# Tuning an antibody Fv against a PqqD family protein

The target is a PqqD family protein from Paracoccaceae. The antibody's site on it is a largely hydrophobic patch of β-strands, together with an adjoining helix.

Target sequence: MSYVVSPDCVACDVDGGLAILNLKTNLYFGLDEVGAEVWGLLKEPTSVPELAQSIASNFEVSQAECENDISRLLDEMAQNGLVVRA

Starting Fv: VH: EVQLVESGAEVKKPGASVKVSCKASGYNFLDSDIHWVRQAPGQRLEWMGWISPLVDVAKYSQKFQDRVTITRDTSASTAYMELSSLRSEDTAIYYCAREEIVWNGLGGPDYGVRFDYWGQGTLVTVSS VL: QSALTQPASVSGSPGQSITISCTGTSSDIGSYDSVSWFQQHPGKAPKLMLYDVSKRPSGVSSRFSGSKSGNTASLTISGLQAEDEADYYCSSPSDDELTVFGGGTKLTVL

Structure prediction before any mutation:
């Protein structure tokens, strides 16, 4: 199961994270440093295990713990139209 | 104090273009969006479009989308509205107005204050 | 081409209360709780009086209040004063545009 960033969203860097505007809803969202890393990886279709592998190595957390946290983040991002299933 | 200062009045001939500027001060230019609204003499307020200076994206009203371009210059804290192919019906006062950006984390929507500050208006007169 | 419907004019005497209506559809006022009201004196830019249906910006008198029911929003001005004489506009987001305005209401005092 892979995700990719929504084509309806535009993003720019902000202090320590990312600002995202959903052009369909006109709502602004902020992501912290980890969320910004996830967003960057999702510019190409990417699975939760692949995301966790990259994030876990960069932030020194376990793979299983990372997959859990990423799955929750992606669910919230999908609910807000920031990502879609690829 | 938040201020939006627009460029001076313009007199134009039909078929020309006009570019109105809106210089912001008293806040970080990237923390708010800018709307453009016009008002012909004795007529209602009419929304023309909007820009997000933060992400540099504009949206336009269906009525004006073929003739209006909205842009910004972040180093000058200024938004611009350009209206082309002017007609006598375009004689109006052109306002800029700001909308506060509200951050909606992932916990749900919140609304900012829309149109809390307005420019003084720019009279554009289109006459032969 | 949608516009919100307001009465063309309303009038009242000093000290009275008046209400200005703003009627839209399920695609604007009916679906959004972001109704705003603006006061405009001749030759001046509009001034925000209410936002999010009923909230007042800092510095706006509590004589100004707002409500919404279904597709209709209302601005109520109590204790009318001479300086309240102005044009009043409502606005709402819609499904099609970020903002649509009402046609405006001229308030005459006395």

Residues are numbered sequentially along each chain, not by an antibody scheme. All structures and changes in binding here are computed, and none is measured. Each candidate is compared with its parent sequence, the best design up to that point.

At the start, heavy-chain Asp33 and Ser52 hydrogen-bond to target Tyr28. CDR-H2 covers target Val10, Cys12, Leu21 and Leu23, while CDR-H3 runs past target Phe29 toward the helix.

## 1. Heavy-chain Leu54→Glu, Trp103→Leu and Asn104→Ile

With these substitutions, the modelled complex seems far more loosely bound. In the parent, heavy-chain Leu54 and Trp103 both lie against target Tyr28, and heavy-chain Asn104 pairs with its backbone. The candidate cannot be placed reliably, so its contacts are unknown. A charge on a hydrophobic patch and the loss of a broad ring are both plausible costs.

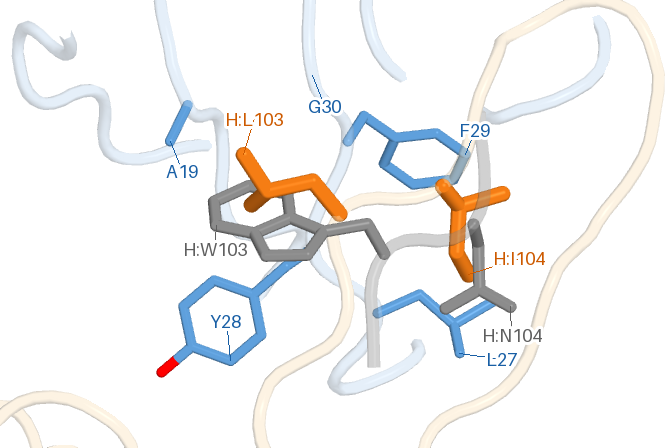
Heavy-chain Asn104→Ile and Trp103→Leu near target Tyr28 and Phe29, with old side chains in gray, new ones in orange and target residues in blue. These views use one predicted model apiece and draw its polar contacts as dashes; the discussion ignores those that don't recur across predictions.

## 2. Heavy-chain Pro109→Tyr

Predicted affinity after Pro109→Tyr stands above that of the parent sequence. The proline has no steady contact, whereas the tyrosine reaches target Leu27. Heavy-chain Asn104 and Tyr111 gain hydrogen bonds to the backbone of target Gly30 and Thr25, respectively, and heavy-chain Leu106 reaches target Met77, although heavy-chain Trp103 leaves target Gly30. The ring probably adds packing and helps the loop settle. This substitution is carried forward.

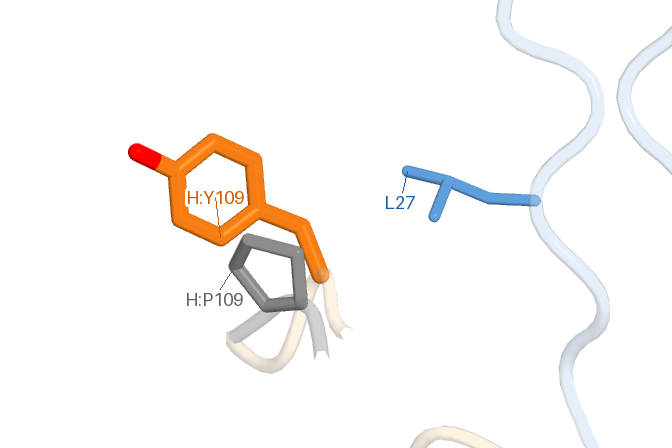
Heavy-chain Pro109→Tyr beside target Leu27.

## 3. Heavy-chain Val55→Phe and Tyr111→Pro, light-chain Thr99→Ile

Relative to the parent sequence, this trio makes the predicted interaction much weaker. Heavy-chain Phe55 covers more of the strands than valine does, but its neighbours Trp50, Leu54 and Val57 each lose a contact there. Heavy-chain Pro111 keeps target Leu27 while giving up Thr25 and Asn26. Light-chain position 99 has no steady contact either way. Blame cannot be divided among the three.

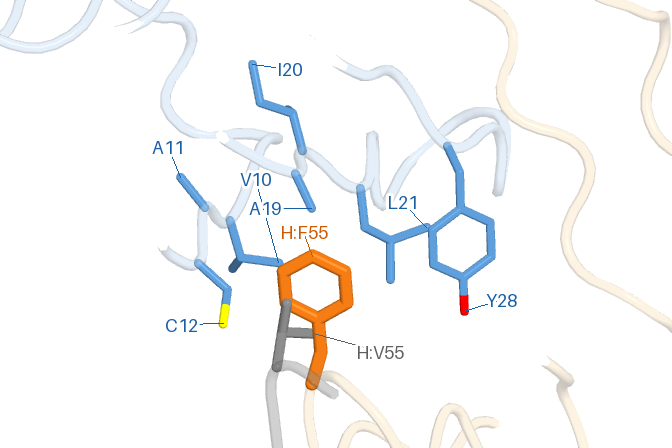
Heavy-chain Val55→Phe among target Val10, Cys12, Leu21 and Tyr28.

## 4. Heavy-chain Leu106→Ile and Tyr111→Asp, light-chain Asp28→Asn

The predicted effect of this set on binding is negative. Heavy-chain Leu106 touches target Leu31, Glu76 and Met77, but isoleucine, which branches closer to the backbone, keeps only Glu76. Heavy-chain Asp111 loses the tyrosine's hold on target Thr25 through Leu27. Either loss could matter, while light-chain position 28 makes no steady contact before or after.

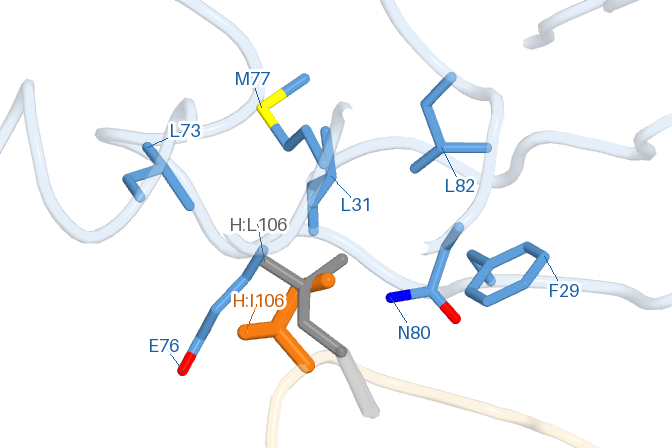
Heavy-chain Leu106→Ile near target Leu31, Glu76 and Met77.

## 5. Heavy-chain Val57→Pro, Val102→Thr and Gly108→Arg

Introduced into the binder, these substitutions severely compromise predicted affinity. In the parent, heavy-chain Val57 rests on target Val10 and Leu23, and the other two residues only graze the surface. No dependable pose emerges for the candidate. Adding a proline and removing a glycine both restrict the backbone, which may distort the loops.

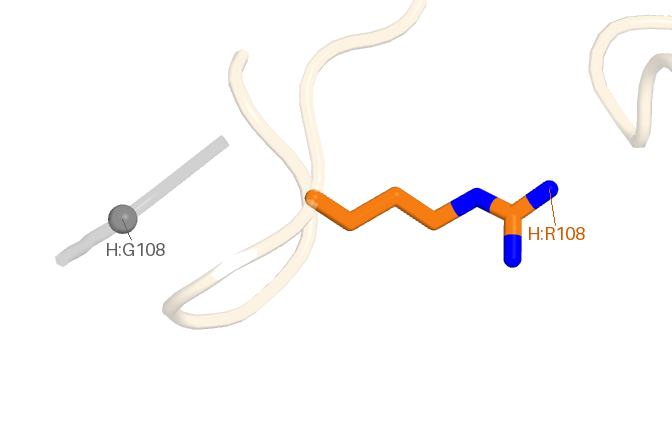
Heavy-chain Gly108→Arg, with the variant laid onto the parent's pose and no target residue near enough to draw.

## 6. Heavy-chain Asn104→Arg, Gly105→Phe and Tyr111→Asp

With these changes, the modelled complex seems much more loosely bound. Heavy-chain Arg104 preserves the backbone pairing with target Tyr28 and Gly30, and heavy-chain Phe105 leans on that same glycine. However, heavy-chain Asp111 again disengages, and heavy-chain Leu106 loses target Met77. Those losses echo candidate 4, though a bulky ring in place of glycine may also strain the loop.

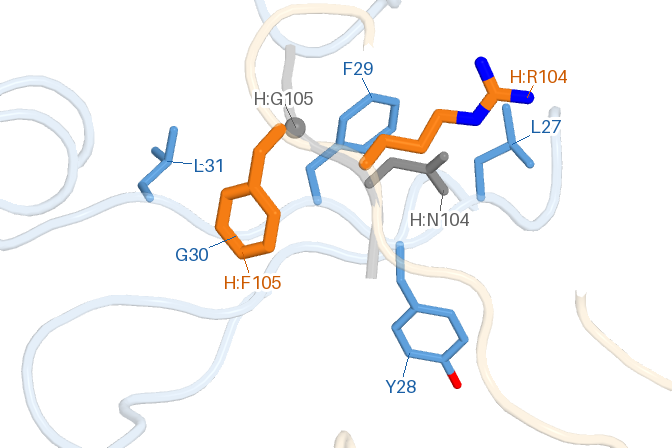
Heavy-chain Asn104→Arg and Gly105→Phe along target Leu27 through Leu31.

## 7. Heavy-chain Trp103→Ile, Gly107→Thr and Gly108→Pro

Computed affinity after these substitutions stands above the parent's. Heavy-chain Ile103 keeps target Phe29 but releases Ala19 and Tyr28. Heavy-chain Thr107 loses the glycine's backbone hydrogen bond to target Asn80, and heavy-chain Pro108 merely brushes the surface.

The gains are elsewhere. Heavy-chain Gly105 pairs with the backbone of target Gly30 as heavy-chain Asn104 lets go of target Tyr28, and heavy-chain Leu106 and Tyr111 pick up target Phe29 and Tyr28, respectively. Replacing two glycines may stiffen the loop in a useful shape, but no single change can take the credit. All three are carried forward.

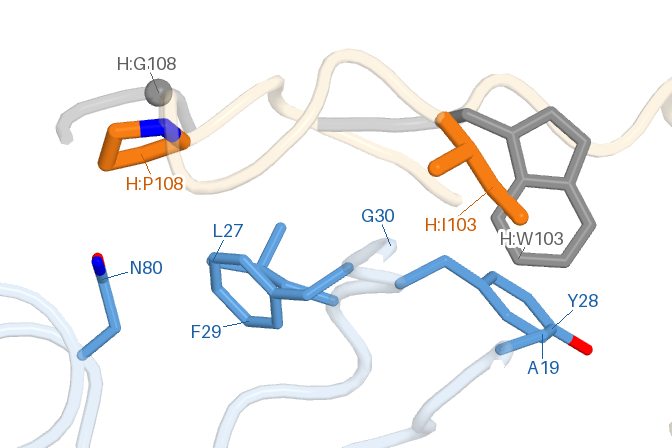
Heavy-chain Trp103→Ile and Gly108→Pro with target Tyr28, Phe29 and Asn80.

## 8. Heavy-chain Asp33→Leu, Leu54→Tyr and Gly105→Phe

Against the parent sequence, this combination is predicted to weaken the interaction greatly. There is no trustworthy pose, so only the old contacts offer clues. Leucine cannot reproduce the side-chain hydrogen bond from heavy-chain Asp33 to target Tyr28. The new rings may also crowd target Cys12 and disturb the backbone pairing at target Gly30.

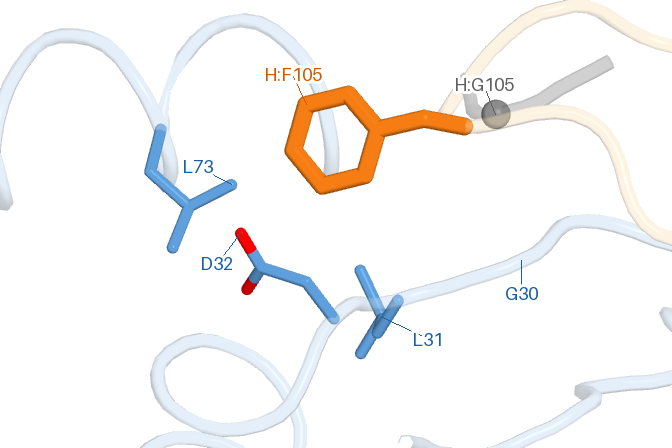
Heavy-chain Gly105→Phe near target Gly30, Leu31, Asp32 and Leu73.

## 9. Heavy-chain Leu54→Ile, Ile101→Leu and Asp110→Ser

The computed binding outlook here is strongly negative. Heavy-chain Ile54 only skims target Cys12, where leucine sits snugly. Heavy-chain Leu101 still meets target Tyr28, and heavy-chain position 110 stays marginal. These modest contact changes do not explain so large a drop.

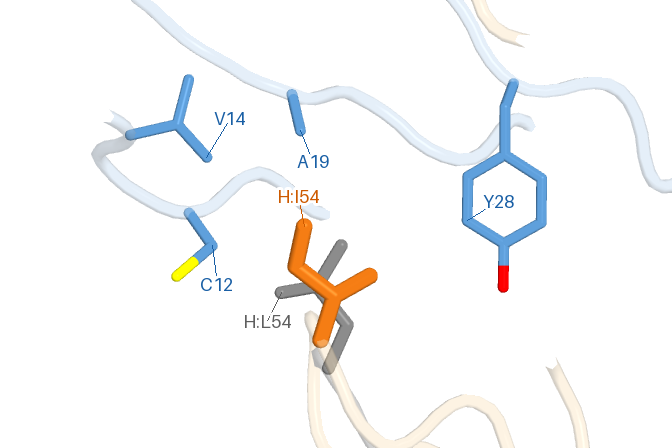
Heavy-chain Leu54→Ile beside target Cys12, Val14, Ala19 and Tyr28.

## 10. Heavy-chain Val55→Phe, Ile103→Trp and Tyr111→Gly

Placed in the binder, these substitutions sharply reduce expected affinity. Heavy-chain Phe55 spreads over the strands, and heavy-chain Trp103 recovers its starting contacts. Meanwhile, heavy-chain Gly111 loses target Tyr28, and the contacts that heavy-chain Gly105 and Leu106 gain in candidate 7 disappear. The larger side chains apparently cannot compensate for a rearranged, perhaps floppier, CDR-H3.

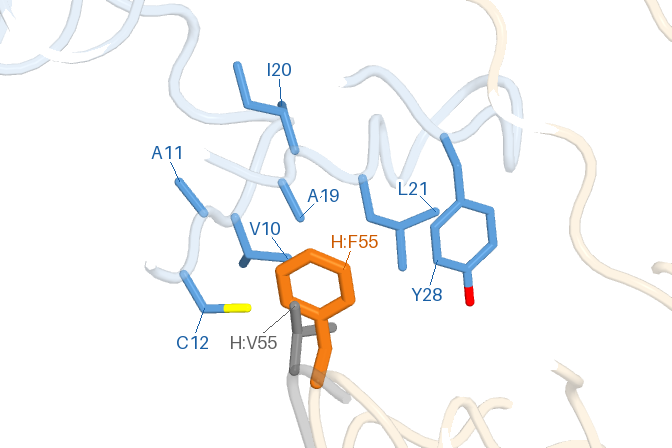
Heavy-chain Val55→Phe with target Val10, Cys12, Ala19 and Leu21.

## 11. Heavy-chain Asp110→Leu

With Asp110→Leu, the predicted complex seems more loosely bound. Both side chains only graze target Leu27, so the contacts offer no explanation. Aspartate may support the loop's shape or simply suit a solvent-facing position better.

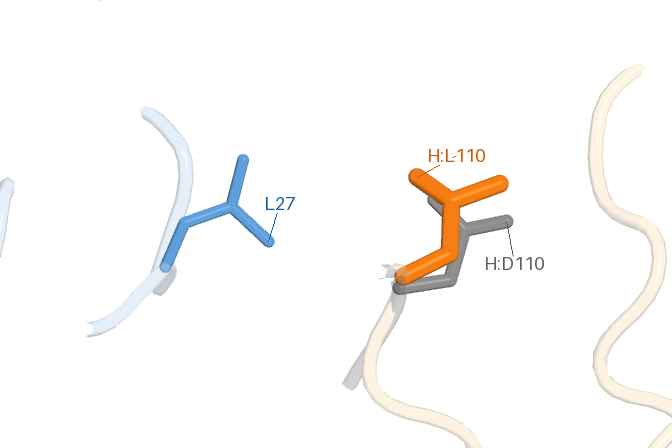
Heavy-chain Asp110→Leu near target Leu27.

## 12. Heavy-chain Leu54→Phe and Ile101→Trp

Modelled affinity after this pair falls far below that of the parent sequence. Heavy-chain Phe54 adds target Val14 and Ala19 to its Cys12 contact. Heavy-chain Trp101 stays on target Tyr28, but heavy-chain Tyr111 loses that ring. Overcrowding is a reasonable guess, though neither substitution is tested alone.

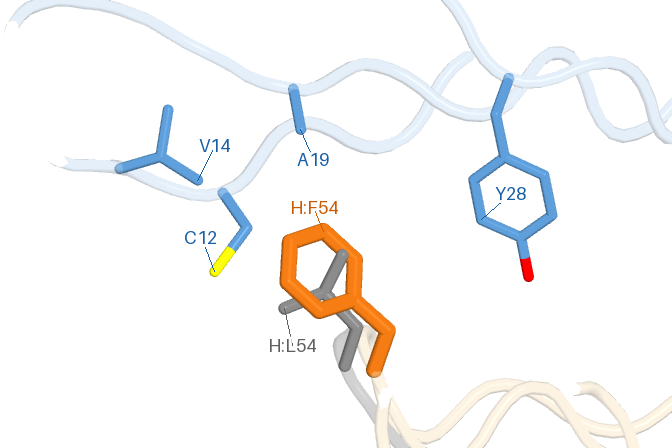
Heavy-chain Leu54→Phe beside target Cys12, Val14, Ala19 and Tyr28.

## 13. Heavy-chain Val55→Phe

Relative to the parent sequence, Val55→Phe leaves the predicted interaction about as strong. Valine touches target Val10, Cys12 and Leu21, and phenylalanine adds target Ala11, Ala19, Ile20 and Tyr28 for no clear benefit. Valine stays. This suggests that the drops in candidates 3 and 10 involve their other substitutions.

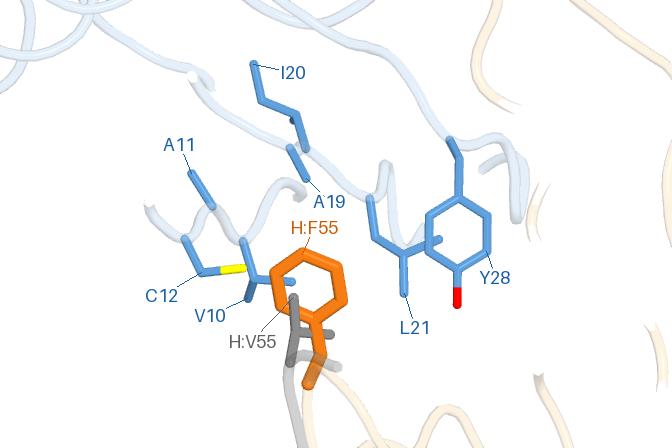
Heavy-chain Val55→Phe amid target Val10 through Cys12, Ala19 through Leu21, and Tyr28.

## 14. Heavy-chain Tyr111→Pro, light-chain Ser31→Gly

The predicted binding outlook for this pair is positive. Heavy-chain position 111 trades target Tyr28 for Leu27. Heavy-chain Tyr109 now settles against target Leu27 and Phe29 and hydrogen-bonds to the backbone of target Tyr28. Proline may brace the loop or make room for that tyrosine. Light-chain position 31 has no steady contact, but an indirect contribution remains possible.

The same proline appears in candidate 3 with different partners and an earlier CDR-H3, so context probably matters. Both substitutions are carried forward.

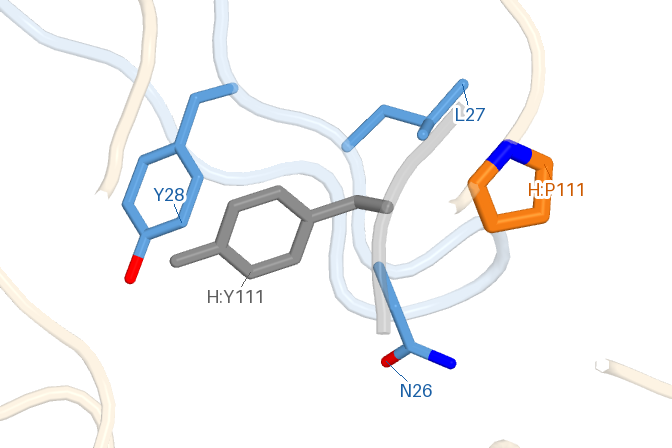
Heavy-chain Tyr111→Pro next to target Asn26, Leu27 and Tyr28.

## 15. Heavy-chain Leu106→Ile and Thr107→Gly

Introduced together, these substitutions badly compromise computed affinity. Heavy-chain Leu106 nestles among target Phe29, Leu31, Glu76 and Met77, with a backbone hydrogen bond to target Asn80. Isoleucine holds none of these steadily. Heavy-chain Gly107 loses the threonine's light touch on target Phe29, and heavy-chain Ile103 and Tyr109 each lose an interaction with target Tyr28. As in candidate 4, leucine's shape appears important, although the flexible glycine may contribute.

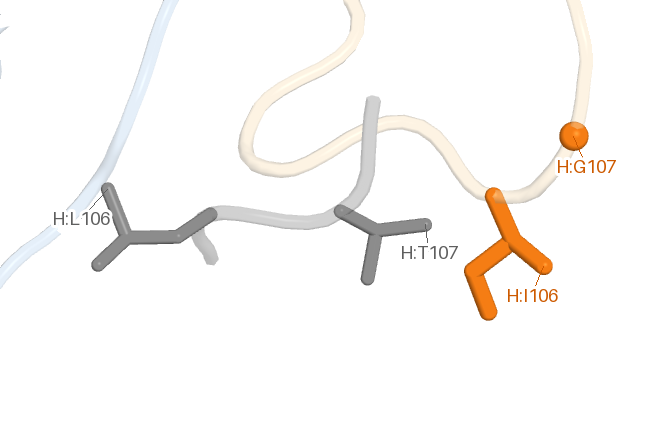
Heavy-chain Leu106→Ile and Thr107→Gly, with the parent laid onto the new pose and no target residue near enough to draw.

## 16. Heavy-chain Pro108→Ile and Tyr109→Asn

With this pair, the complex is predicted to be far more loosely bound. In the parent, heavy-chain Tyr109 spans target Leu27 through Phe29, while heavy-chain Pro108 skims target Gln79 and Asn80. The candidate's pose is uncertain. Asparagine is probably too small to replace the ring, and removing the proline may relax the loop.

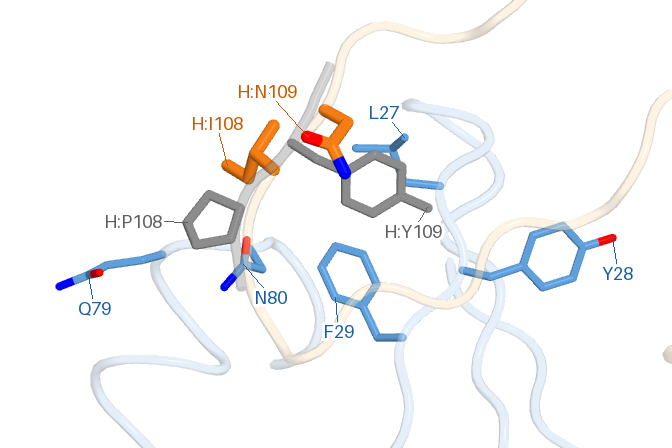
Heavy-chain Tyr109→Asn and Pro108→Ile with target Leu27, Tyr28, Phe29 and Asn80.

## The resulting design and what the predictions favor

The best design is candidate 14: VH: EVQLVESGAEVKKPGASVKVSCKASGYNFLDSDIHWVRQAPGQRLEWMGWISPLVDVAKYSQKFQDRVTITRDTSASTAYMELSSLRSEDTAIYYCAREEIVINGLTPYDPGVRFDYWGQGTLVTVSS VL: QSALTQPASVSGSPGQSITISCTGTSSDIGGYDSVSWFQQHPGKAPKLMLYDVSKRPSGVSSRFSGSKSGNTASLTISGLQAEDEADYYCSSPSDDELTVFGGGTKLTVL

It carries heavy-chain Trp103→Ile, Gly107→Thr, Gly108→Pro, Pro109→Tyr and Tyr111→Pro, plus light-chain Ser31→Gly. Its interface is confidently modelled, and its predicted binding is far better than the starting design's.

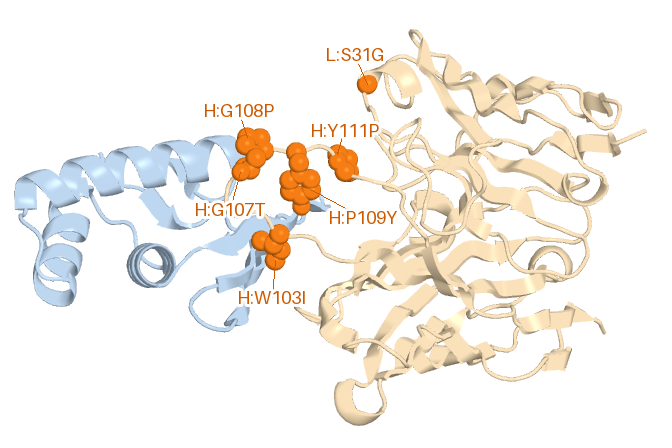
The whole final complex, with the target in pale blue, the binder in pale orange and side chains that differ from the start as orange spheres.

The predictions favor a binder that surrounds target Tyr28, with hydrogen bonds from heavy-chain Asp33 and Ser52 and aliphatic packing from heavy-chain Leu54, Ile101 and Ile103. Heavy-chain Trp50, Val55 and Val57 cover the neighbouring hydrophobic surface, while heavy-chain Lys59 and light-chain Leu98 meet target Asn26.

In heavy-chain CDR-H3, they favor glycine at 105 for backbone pairing, leucine at 106 between the target's strand and helix, and tyrosine at 109, the only gain isolated to one substitution. Prolines at 108 and 111 may hold this arrangement, and aspartate is preferred to leucine at 110.

Heavy-chain changes to avoid are replacing Leu54, adding bulk at 105, and putting isoleucine at 106 or aspartate at 111, though all are seen only in combinations. Extra contact alone, as with heavy-chain Phe55, need not improve predicted binding.